Side-chain recognition between a minibinder and a DUF6197 family protein

The target is a DUF6197 family protein from Nocardia.

Target sequence: MSIKANLTTALELVNAGWAKGNVYDSGCYCLLGAIAAARTGLRGREFQDWHYHYHTDSAYNVTPEVELVAEVAATEFPGRGDGEYLADQVYRFNDNPDTQQADVVRVLAKAIEAAGE

Starting binder sequence: MREEEKEILKEAEKFALENLEGKSSEELKELVRKFIKEKFGLERPAIIAVIMSGVKYIWDDYKEEKQ

The predicted pose of the binder on its target:
């Protein structure tokens, strides 16, 4: 699937249910989790099970989707997510006390616009 | 994942399994968060998030078995 398609799917997942502090919890996804679910096509308990057994790469996973949302989050909401690794930046943005679901949706929407065809 | 981080994950899973009785998922997550911070000084948010997600998986699986 394309970067734009995966980001669009991630946006749909976050709109339906957004999580802080967890990649996935009870039908809700954090920003990183939503991207991973979009890329794998897995949902719900199946996604949770997959993530648990294959999680070793997710904390280091530098996909084009992750790169783009990290860049957009830093631009739109400076100071909410720093870190040496892009995944850390995305997680810190998502879990920042000031971050709301609408902010995550905005980041995804901007990333979709920035993604090429 | 770095070898050191794999060991922290394994220790966190063991601690979660040993301490899940009588706890909410949030209580268990907090206990595990403190454990990994105190024992290993873990600061990487992405690794912590992976561990917390694993704790939730363990708790969900335990609750299904008890029902």
């Amino acid at each position: 699937m394309s970067i734009k398609a995966n980001l669009t799917t991630a946006l749909e997942l976050v709109n339906a249910g957004w999580a802080k502090g967890n990649v996935y919890d009870s039908g809700c996804y954090c920003l990183l989790g939503a991207i991973a679910a979009a890329r794998t096509g897995l949902r719900g308990r199946e996604f949770q099970d997959w993530h648990y057994h294959y999680h070793t790469d997710s904390a280091y996973n530098v996909t084009p989707e992750v790169e783009l949302v990290a860049e957009v989050a830093a631009t739109e909401f400076p100071g909410r997510g720093d870190g040496e690794y892009l995944a850390d930046q995305v997680y810190r943005f998502n879990d920042n006390p000031d971050t709301q679901q609408a902010d995550v949706v905005r980041v995804l929407a901007k990333a979709i616009e920035a993604a090429g065809e | 994942m770095r070898e050191e981080e794999k060991e922290i994950l394994k220790e966190a899973e063991k601690f979660a399994l040993e301490n899940l009785e009588g706890k909410s998922s949030e209580e268990l997550k907090e206990l595990v968060r403190k454990f990994i911070k105190e024992k290993f000084g873990l600061e990487r948010p992405a690794i912590i998030a992976v561990i917390m997600s694993g704790v939730k998986y363990i708790w969900d699986d335990y609750k299904e078995e008890k029902q």

All structures and binding effects described here come from computation rather than measurement.

1. The first variant combines R44F, in the binder's loop before helix 3, with E64R, late in that helix. The pair is predicted to be advantageous. Binder Arg44 hydrogen-bonds to target Tyr60 and the Ala59 backbone, rests against Tyr60 and Tyr85, and forms a salt bridge with Asp88, whereas Phe44 only grazes target Arg92. At position 64, a salt bridge with target Arg45 gives way to neighbouring like charges. These local changes do not explain the gain. It may arise from rearrangement elsewhere, since binder Arg2 now pairs with target Asp88 and packs against Tyr85. Both replacements are carried forward, making this variant the baseline.

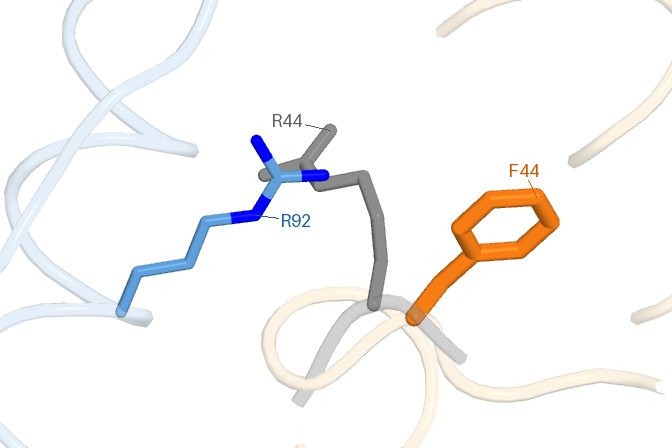
R44F near target Arg92, with the old binder superimposed on the new pose, the old side chain in gray, the new in orange and target residues in blue. Each close-up shows one of several predicted models, with close polar atoms joined by dashes; the text counts only contacts that most of the models share.

2. Together, A49H and S53V in helix 3 are predicted to be severely damaging. In the baseline, binder Ala49 nestles against target Gly21 and Asn22 and shares a backbone hydrogen bond with Val23, while binder Ser53 hydrogen-bonds to the backbone of target Val23 and Tyr24. No reliable binding arrangement emerges for the variant. Histidine may be too large for so close an approach, and valine has no hydroxyl to offer the target's loop. The baseline stays.

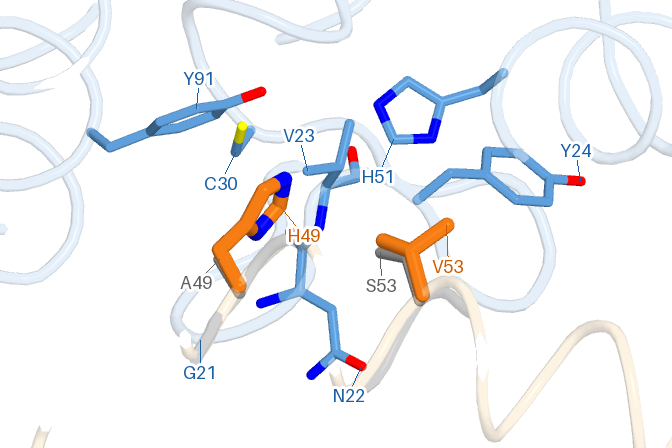
A49H and S53V overlaid on the earlier pose, near target Gly21, Asn22, Val23 and Tyr24.

3. Pairing L9Q in helix 1 with Y57L in helix 3 is also predicted to do severe damage. Binder Leu9 lies against target His55. Binder Tyr57 packs among target Arg45, Gln48, Asp49, Tyr52 and His53, and hydrogen-bonds to Asp49. The variant cannot be placed with confidence and is dropped. Leucine lacks both the broad ring and the hydroxyl that seem to suit this helical surface, although the more polar residue at position 9 could also contribute.

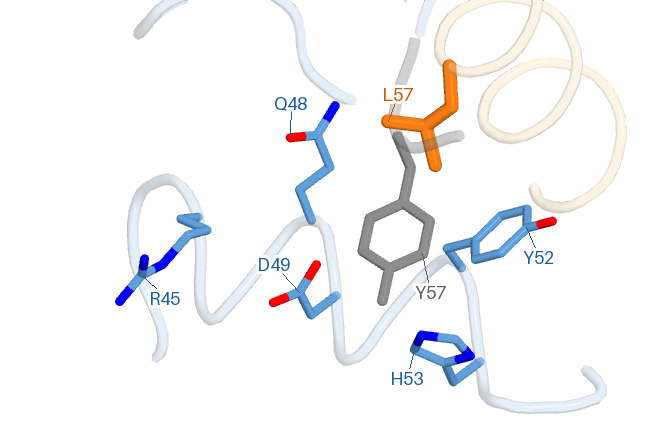
Y57L beside target Arg45, Gln48, Asp49, Tyr52 and His53.

4. L9R in helix 1 and P45A in the loop before helix 3 are predicted to be damaging, though the complex retains a defined pose. Binder Arg9 gives up leucine's packing on target His55 for a hydrogen bond to the Tyr52 backbone. Binder Pro45 merely brushes target Arg92 and Asp95, and Ala45 similarly brushes Tyr91. Nearby, binder Ala49 loses target Gly21 and gains Tyr91. The new hydrogen bond may be poor compensation for nonpolar packing, or the loop may miss proline's rigidity. Neither replacement is kept.

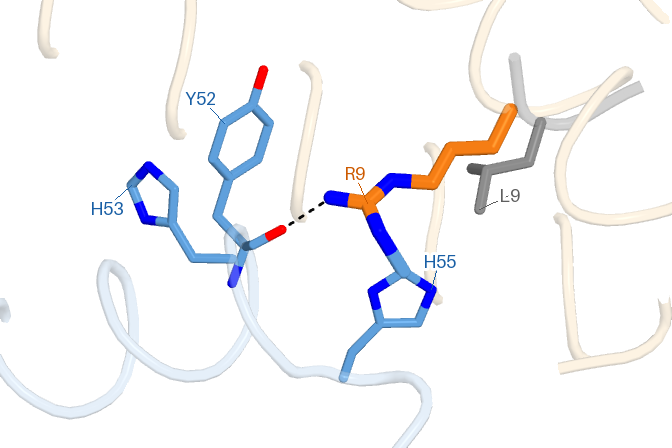
L9R near target Tyr52, His53 and His55.

5. A49Y with Y57K, both in helix 3, gives a variant in which the predicted damage is severe. No credible pose remains. A tyrosine ring probably crowds the spot where binder Ala49 meets the target's Gly21 to Val23 loop. Lysine at position 57 could in principle pair with target Asp49, but a flexible chain is a poor substitute for a flat ring packed against target Tyr52 and His53. The baseline is unchanged.

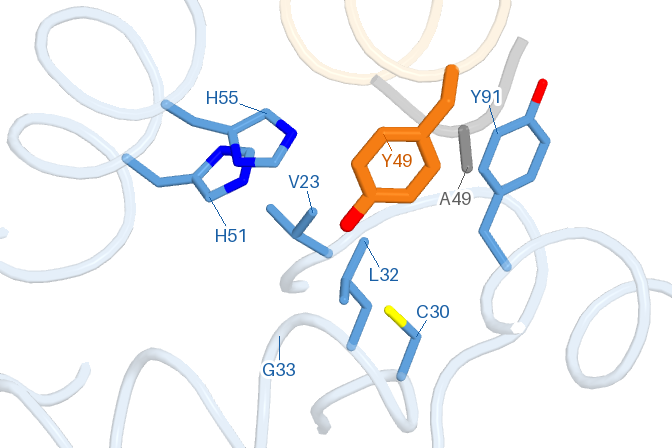
A49Y among target Val23, Cys30, Leu32, His51 and Tyr91.

6. M52S and G54Y, two residues apart in helix 3, are predicted to be advantageous. Binder Met52 makes only glancing contact with target Gly21 and Asn22, whereas Ser52 hydrogen-bonds to the Gly21 backbone and packs against Asn22. Binder Gly54 hardly reaches target Tyr52. Tyr54 packs against target His51, Tyr52 and His55, and hydrogen-bonds to His55 and the Tyr52 backbone.

A short hydroxyl side chain plausibly suits the exposed loop backbone, while tyrosine fills room that glycine leaves empty. Their separate shares of the gain are unknown. It comes despite binder Leu9 and Val50 losing contact with target His55, and binder Ser53 losing its packing on target Val23. This variant becomes the baseline.

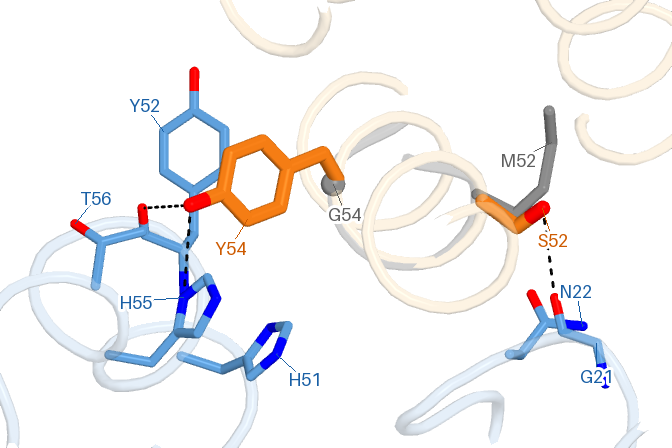
M52S and G54Y with target Gly21, Asn22, His51, Tyr52 and His55.

7. The helix 3 replacements S53T and Y57F are predicted to be highly damaging. Both are chemically conservative, yet the variant has no dependable pose and is set aside. Threonine keeps a hydroxyl, but its extra methyl may disturb the hydrogen bonds from binder Ser53 to the backbone of target Val23 and Tyr24. Phenylalanine keeps the ring of binder Tyr57 but cannot hydrogen-bond to target Asp49. Either difference could be responsible.

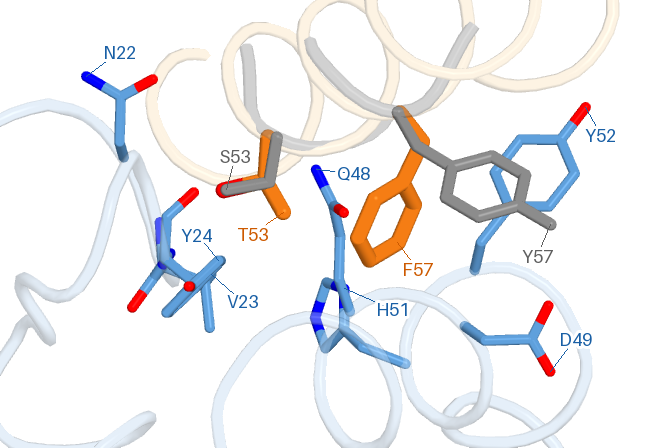
S53T and Y57F superimposed on the earlier pose, near target Val23, Tyr24, Gln48, Asp49 and Tyr52.

8. Severe damage is predicted when R2Y, at the binder's N-terminus, accompanies Y57K in helix 3. Binder Arg2 forms salt bridges with target Glu84 and Asp88 and leans on Tyr85, and a neutral tyrosine cannot supply that charge pairing. Lysine again removes the ring at position 57. The pose becomes uncertain, as it does with Y57K in variant 5, which casts suspicion on the shared replacement without isolating it. The baseline stands.

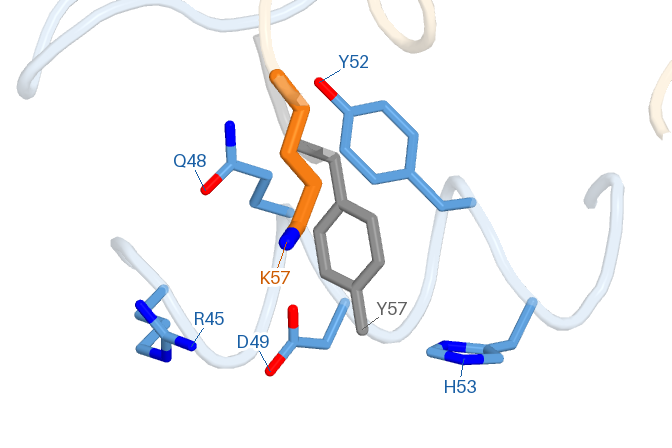
Y57K facing target Arg45, Gln48, Asp49, Tyr52 and His53.

9. Introducing K56D and D61Y into helix 3 is predicted to be strongly damaging. Binder Lys56 packs against target Asp25, forms a salt bridge with it and hydrogen-bonds to Ser26. Binder Asp61 has no persistent partner on the target. The variant yields no trustworthy complex and is discarded. Charge reversal is the simplest explanation, since Asp56 would face another carboxylate, but the bulk added at position 61 may matter too.

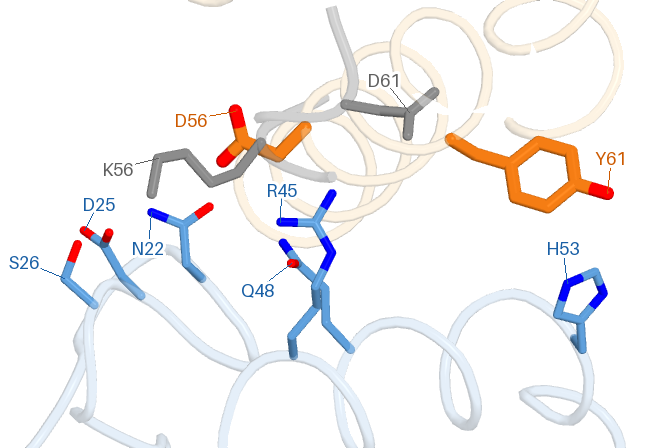
K56D and D61Y with target Asp25, Ser26, Arg45, Gln48 and His53.

10. E13M in helix 1, combined with D61W in helix 3, is predicted to be severely damaging. Binder Glu13 packs against and hydrogen-bonds to target Tyr52, and methionine, though similar in length, is a much poorer hydrogen-bond acceptor. Binder Asp61 has no steady target contact to lose, so any harm from tryptophan would presumably come through crowding or the lost charge. With no secure pose, these possibilities remain unresolved, and the baseline is retained.

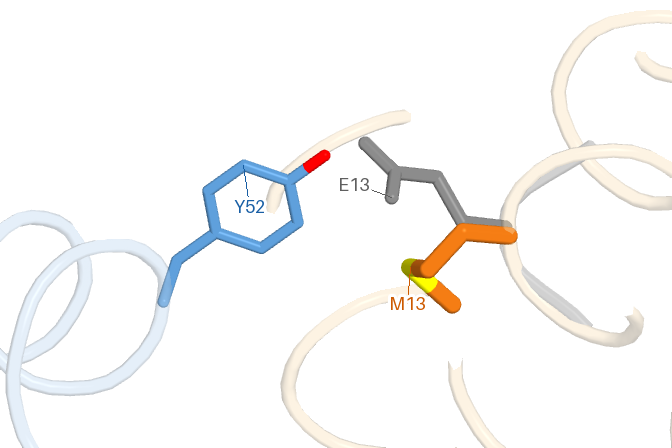
E13M overlaid on the earlier pose beside target Tyr52.

11. R2I at the N-terminus and A46E in the loop before helix 3 are predicted to be tolerated, with essentially no net change. Binder Ile2 makes no lasting contact, forfeiting arginine's salt bridges to target Glu84 and Asp88. Binder Ala46 packs against target Asp88 and Arg92. Glu46 packs against Asp88 and Tyr91 and forms a salt bridge with Arg92, at the cost of placing its charge near that of Asp88. Gains and losses may cancel, or both sites may simply be permissive. The variant does not displace the baseline.

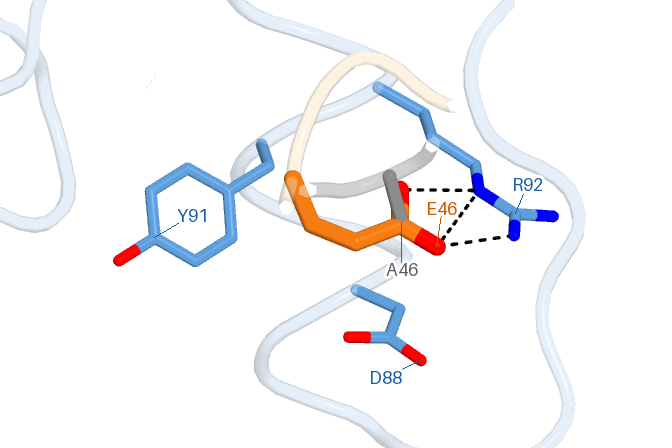
A46E among target Asp88, Tyr91 and Arg92.

12. For F44G in the loop and Y54R in helix 3, the prediction is severe damage. Binder Phe44 only skims target Arg92, so little direct contact is at stake, although glycine could loosen the loop. Binder Tyr54 has far more to lose against target His51, Tyr52 and His55. Arginine can donate hydrogen bonds, but its length and charge may fit this aromatic cluster badly. No convincing pose is found, and neither replacement is adopted.

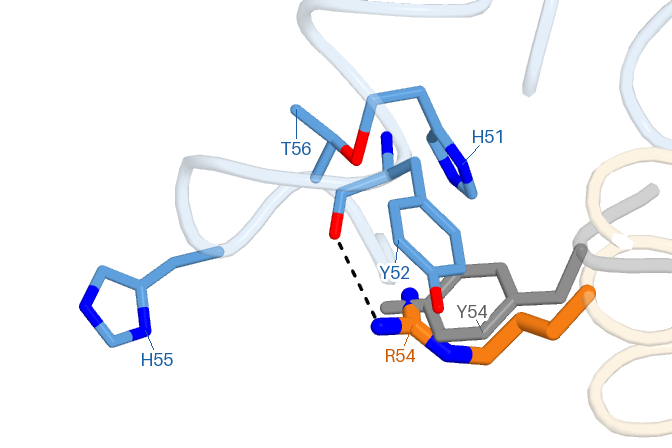
Y54R near target His51, Tyr52, His55 and Thr56.

13. The loop replacement P45R and the helix 3 replacement Y54L are jointly predicted to be very damaging. The binder's placement becomes unreliable. Binder Pro45 lightly touches target Arg92, so arginine here could bring like charges together as well as relaxing the backbone. Leucine at position 54 stays hydrophobic but cannot reproduce tyrosine's hydrogen bonds to target His55 and the Tyr52 backbone. The baseline holds.

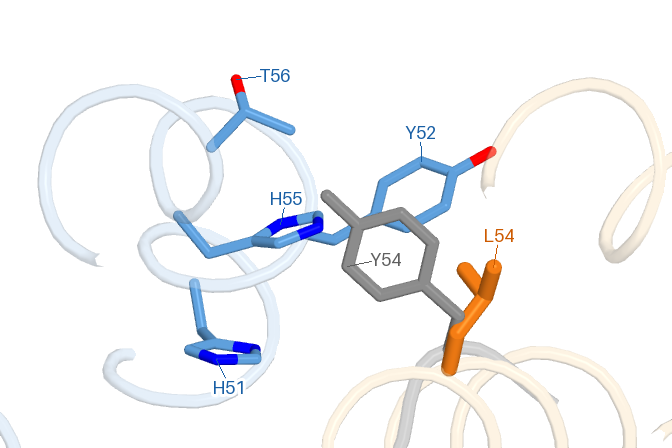
Y54L beside target His51, Tyr52, His55 and Thr56.

14. A49L and K56R, both in helix 3, are predicted to be severely damaging. Arginine preserves the charge that binder Lys56 presents to target Asp25, though its broader tip may alter the hydrogen bond to Ser26. Leucine, like histidine and tyrosine before it, enlarges binder position 49 where it approaches the target's Val23 backbone. All three enlargements leave no well-defined pose, which suggests a size limit, although each comes with a second replacement. The variant is not retained.

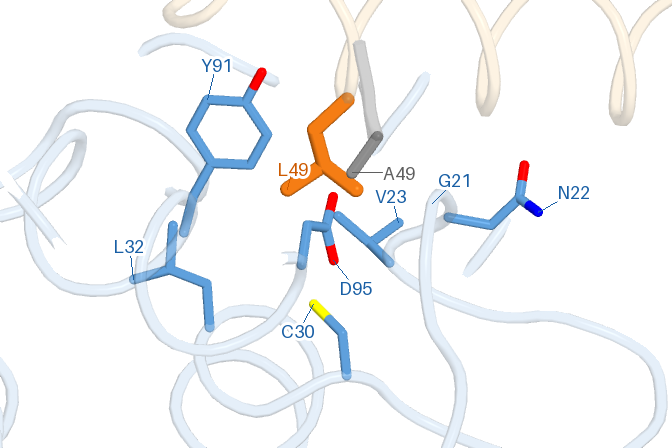
A49L among target Gly21, Asn22, Val23, Leu32 and Tyr91.

15. The adjacent helix 3 replacements D60N and D61E are predicted to cause severe damage. Binder Asp60 hydrogen-bonds to target Gln48, which asparagine could in principle also do, and binder Asp61 has no stable contact. The contacts therefore do little to explain why the pose is no longer reliable. Removing a negative charge in the neighbourhood of target Arg45 is one possibility. The baseline remains in place.

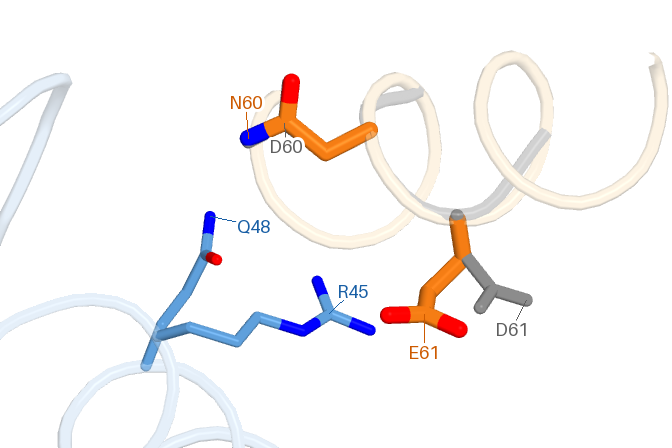
D60N and D61E superimposed on the earlier pose, near target Arg45 and Gln48.

16. A variant bearing S53W and Y54F in helix 3 is predicted to be heavily damaged. It has no credible binding geometry and is dropped. Tryptophan is far larger than binder Ser53 and probably cannot fit against the backbone of target Val23 and Tyr24. Phenylalanine removes the hydroxyl that binder Tyr54 offers to target His55 and the Tyr52 backbone, but beside so drastic a neighbouring replacement, the worth of that hydroxyl cannot be judged.

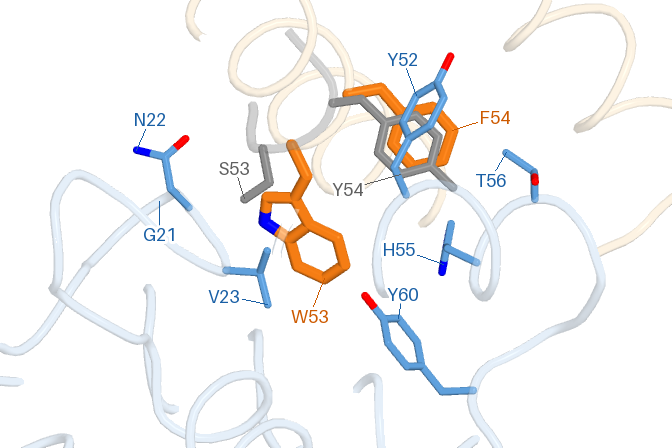
S53W and Y54F with target Gly21, Asn22, Val23, Tyr52 and His55.

17. V50P together with Y54K, again in helix 3, is predicted to be severely damaging. Binder Val50 packs against target His51 and Tyr91. Proline lacks a backbone NH and may distort this stretch of helix, while lysine at position 54 takes the ring away from target His51, Tyr52 and His55. Either could account for the absence of a dependable pose. The baseline is kept.

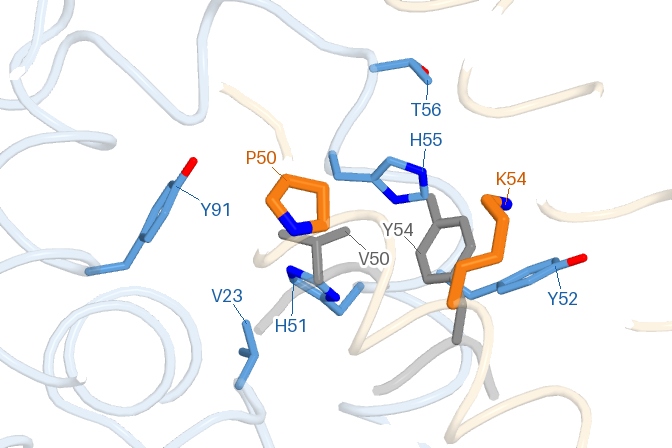
V50P and Y54K near target His51, Tyr52, His55 and Tyr91.

18. Combining A46M in the loop with Y57F in helix 3 is predicted to be strongly damaging. The complex is again poorly defined. Methionine might crowd target Asp88 and Arg92, against which binder Ala46 packs, but variant 11 accommodates glutamate there, so size alone is an unlikely cause. Y57F, shared with variant 7, points more plausibly to the lost hydrogen bond with target Asp49. Neither replacement is carried forward.

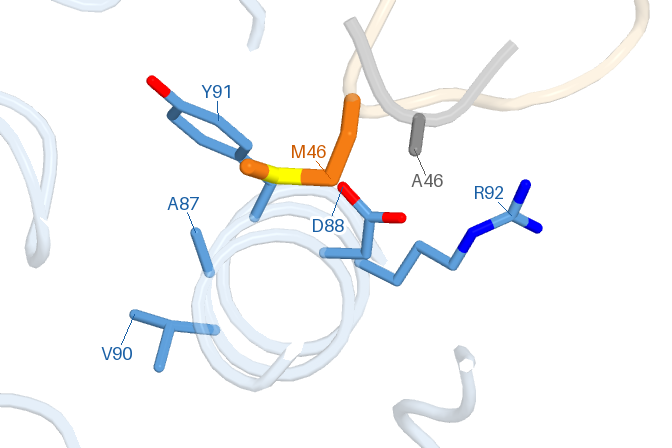
A46M overlaid on the earlier pose, near target Asp88, Tyr91 and Arg92.

The best design overall is variant 6, which carries R44F, M52S, G54Y and E64R. It has a confidently modelled interface and is predicted to be a large improvement on the starting binder.

Final binder sequence: MREEEKEILKEAEKFALENLEGKSSEELKELVRKFIKEKFGLEFPAIIAVISSYVKYIWDDYKREKQ

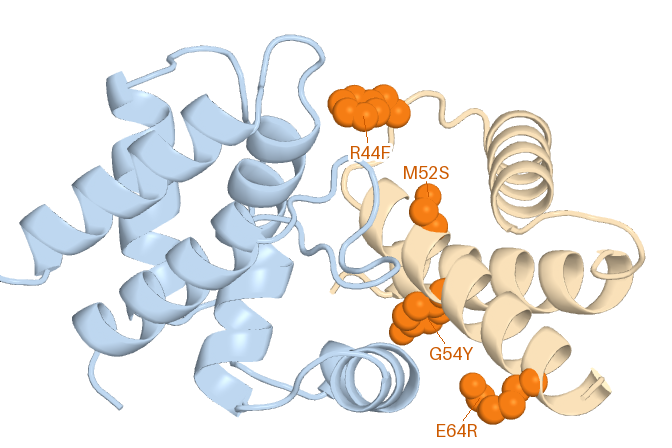
The whole final complex, with the target in pale blue, the binder in pale orange and side chains that differ from the start as orange spheres.

The predictions favor a binder whose helix 3 presents two kinds of surface, although the paired replacements make each positional preference an inference. Toward the target's Gly21 to Ser26 loop, they favor small residues: alanine at binder position 49, and serines at 52 and 53 to hydrogen-bond with the backbone. Binder Lys56 and Lys29 complement target Asp25. Toward the target's helical surface, they favor tyrosines for both packing and hydrogen bonding, with binder Tyr54 against target His51, Tyr52 and His55, and binder Tyr57 against target Gln48, Asp49, Tyr52 and His53. Binder Val50 and Ile58 add nonpolar packing, while binder Glu13 and Asp60 provide hydrogen bonds to target Tyr52 and Gln48, respectively.

The predictions disfavor added bulk at binder positions 49 and 53, proline at 50, negative charge at 56 and every tested substitute for either tyrosine, including phenylalanine. Position 61 calls for caution despite having no steady contact. Positions 2 and 46 appear more adaptable, and the salt bridges that the starting binder makes from positions 44 and 64 appear dispensable.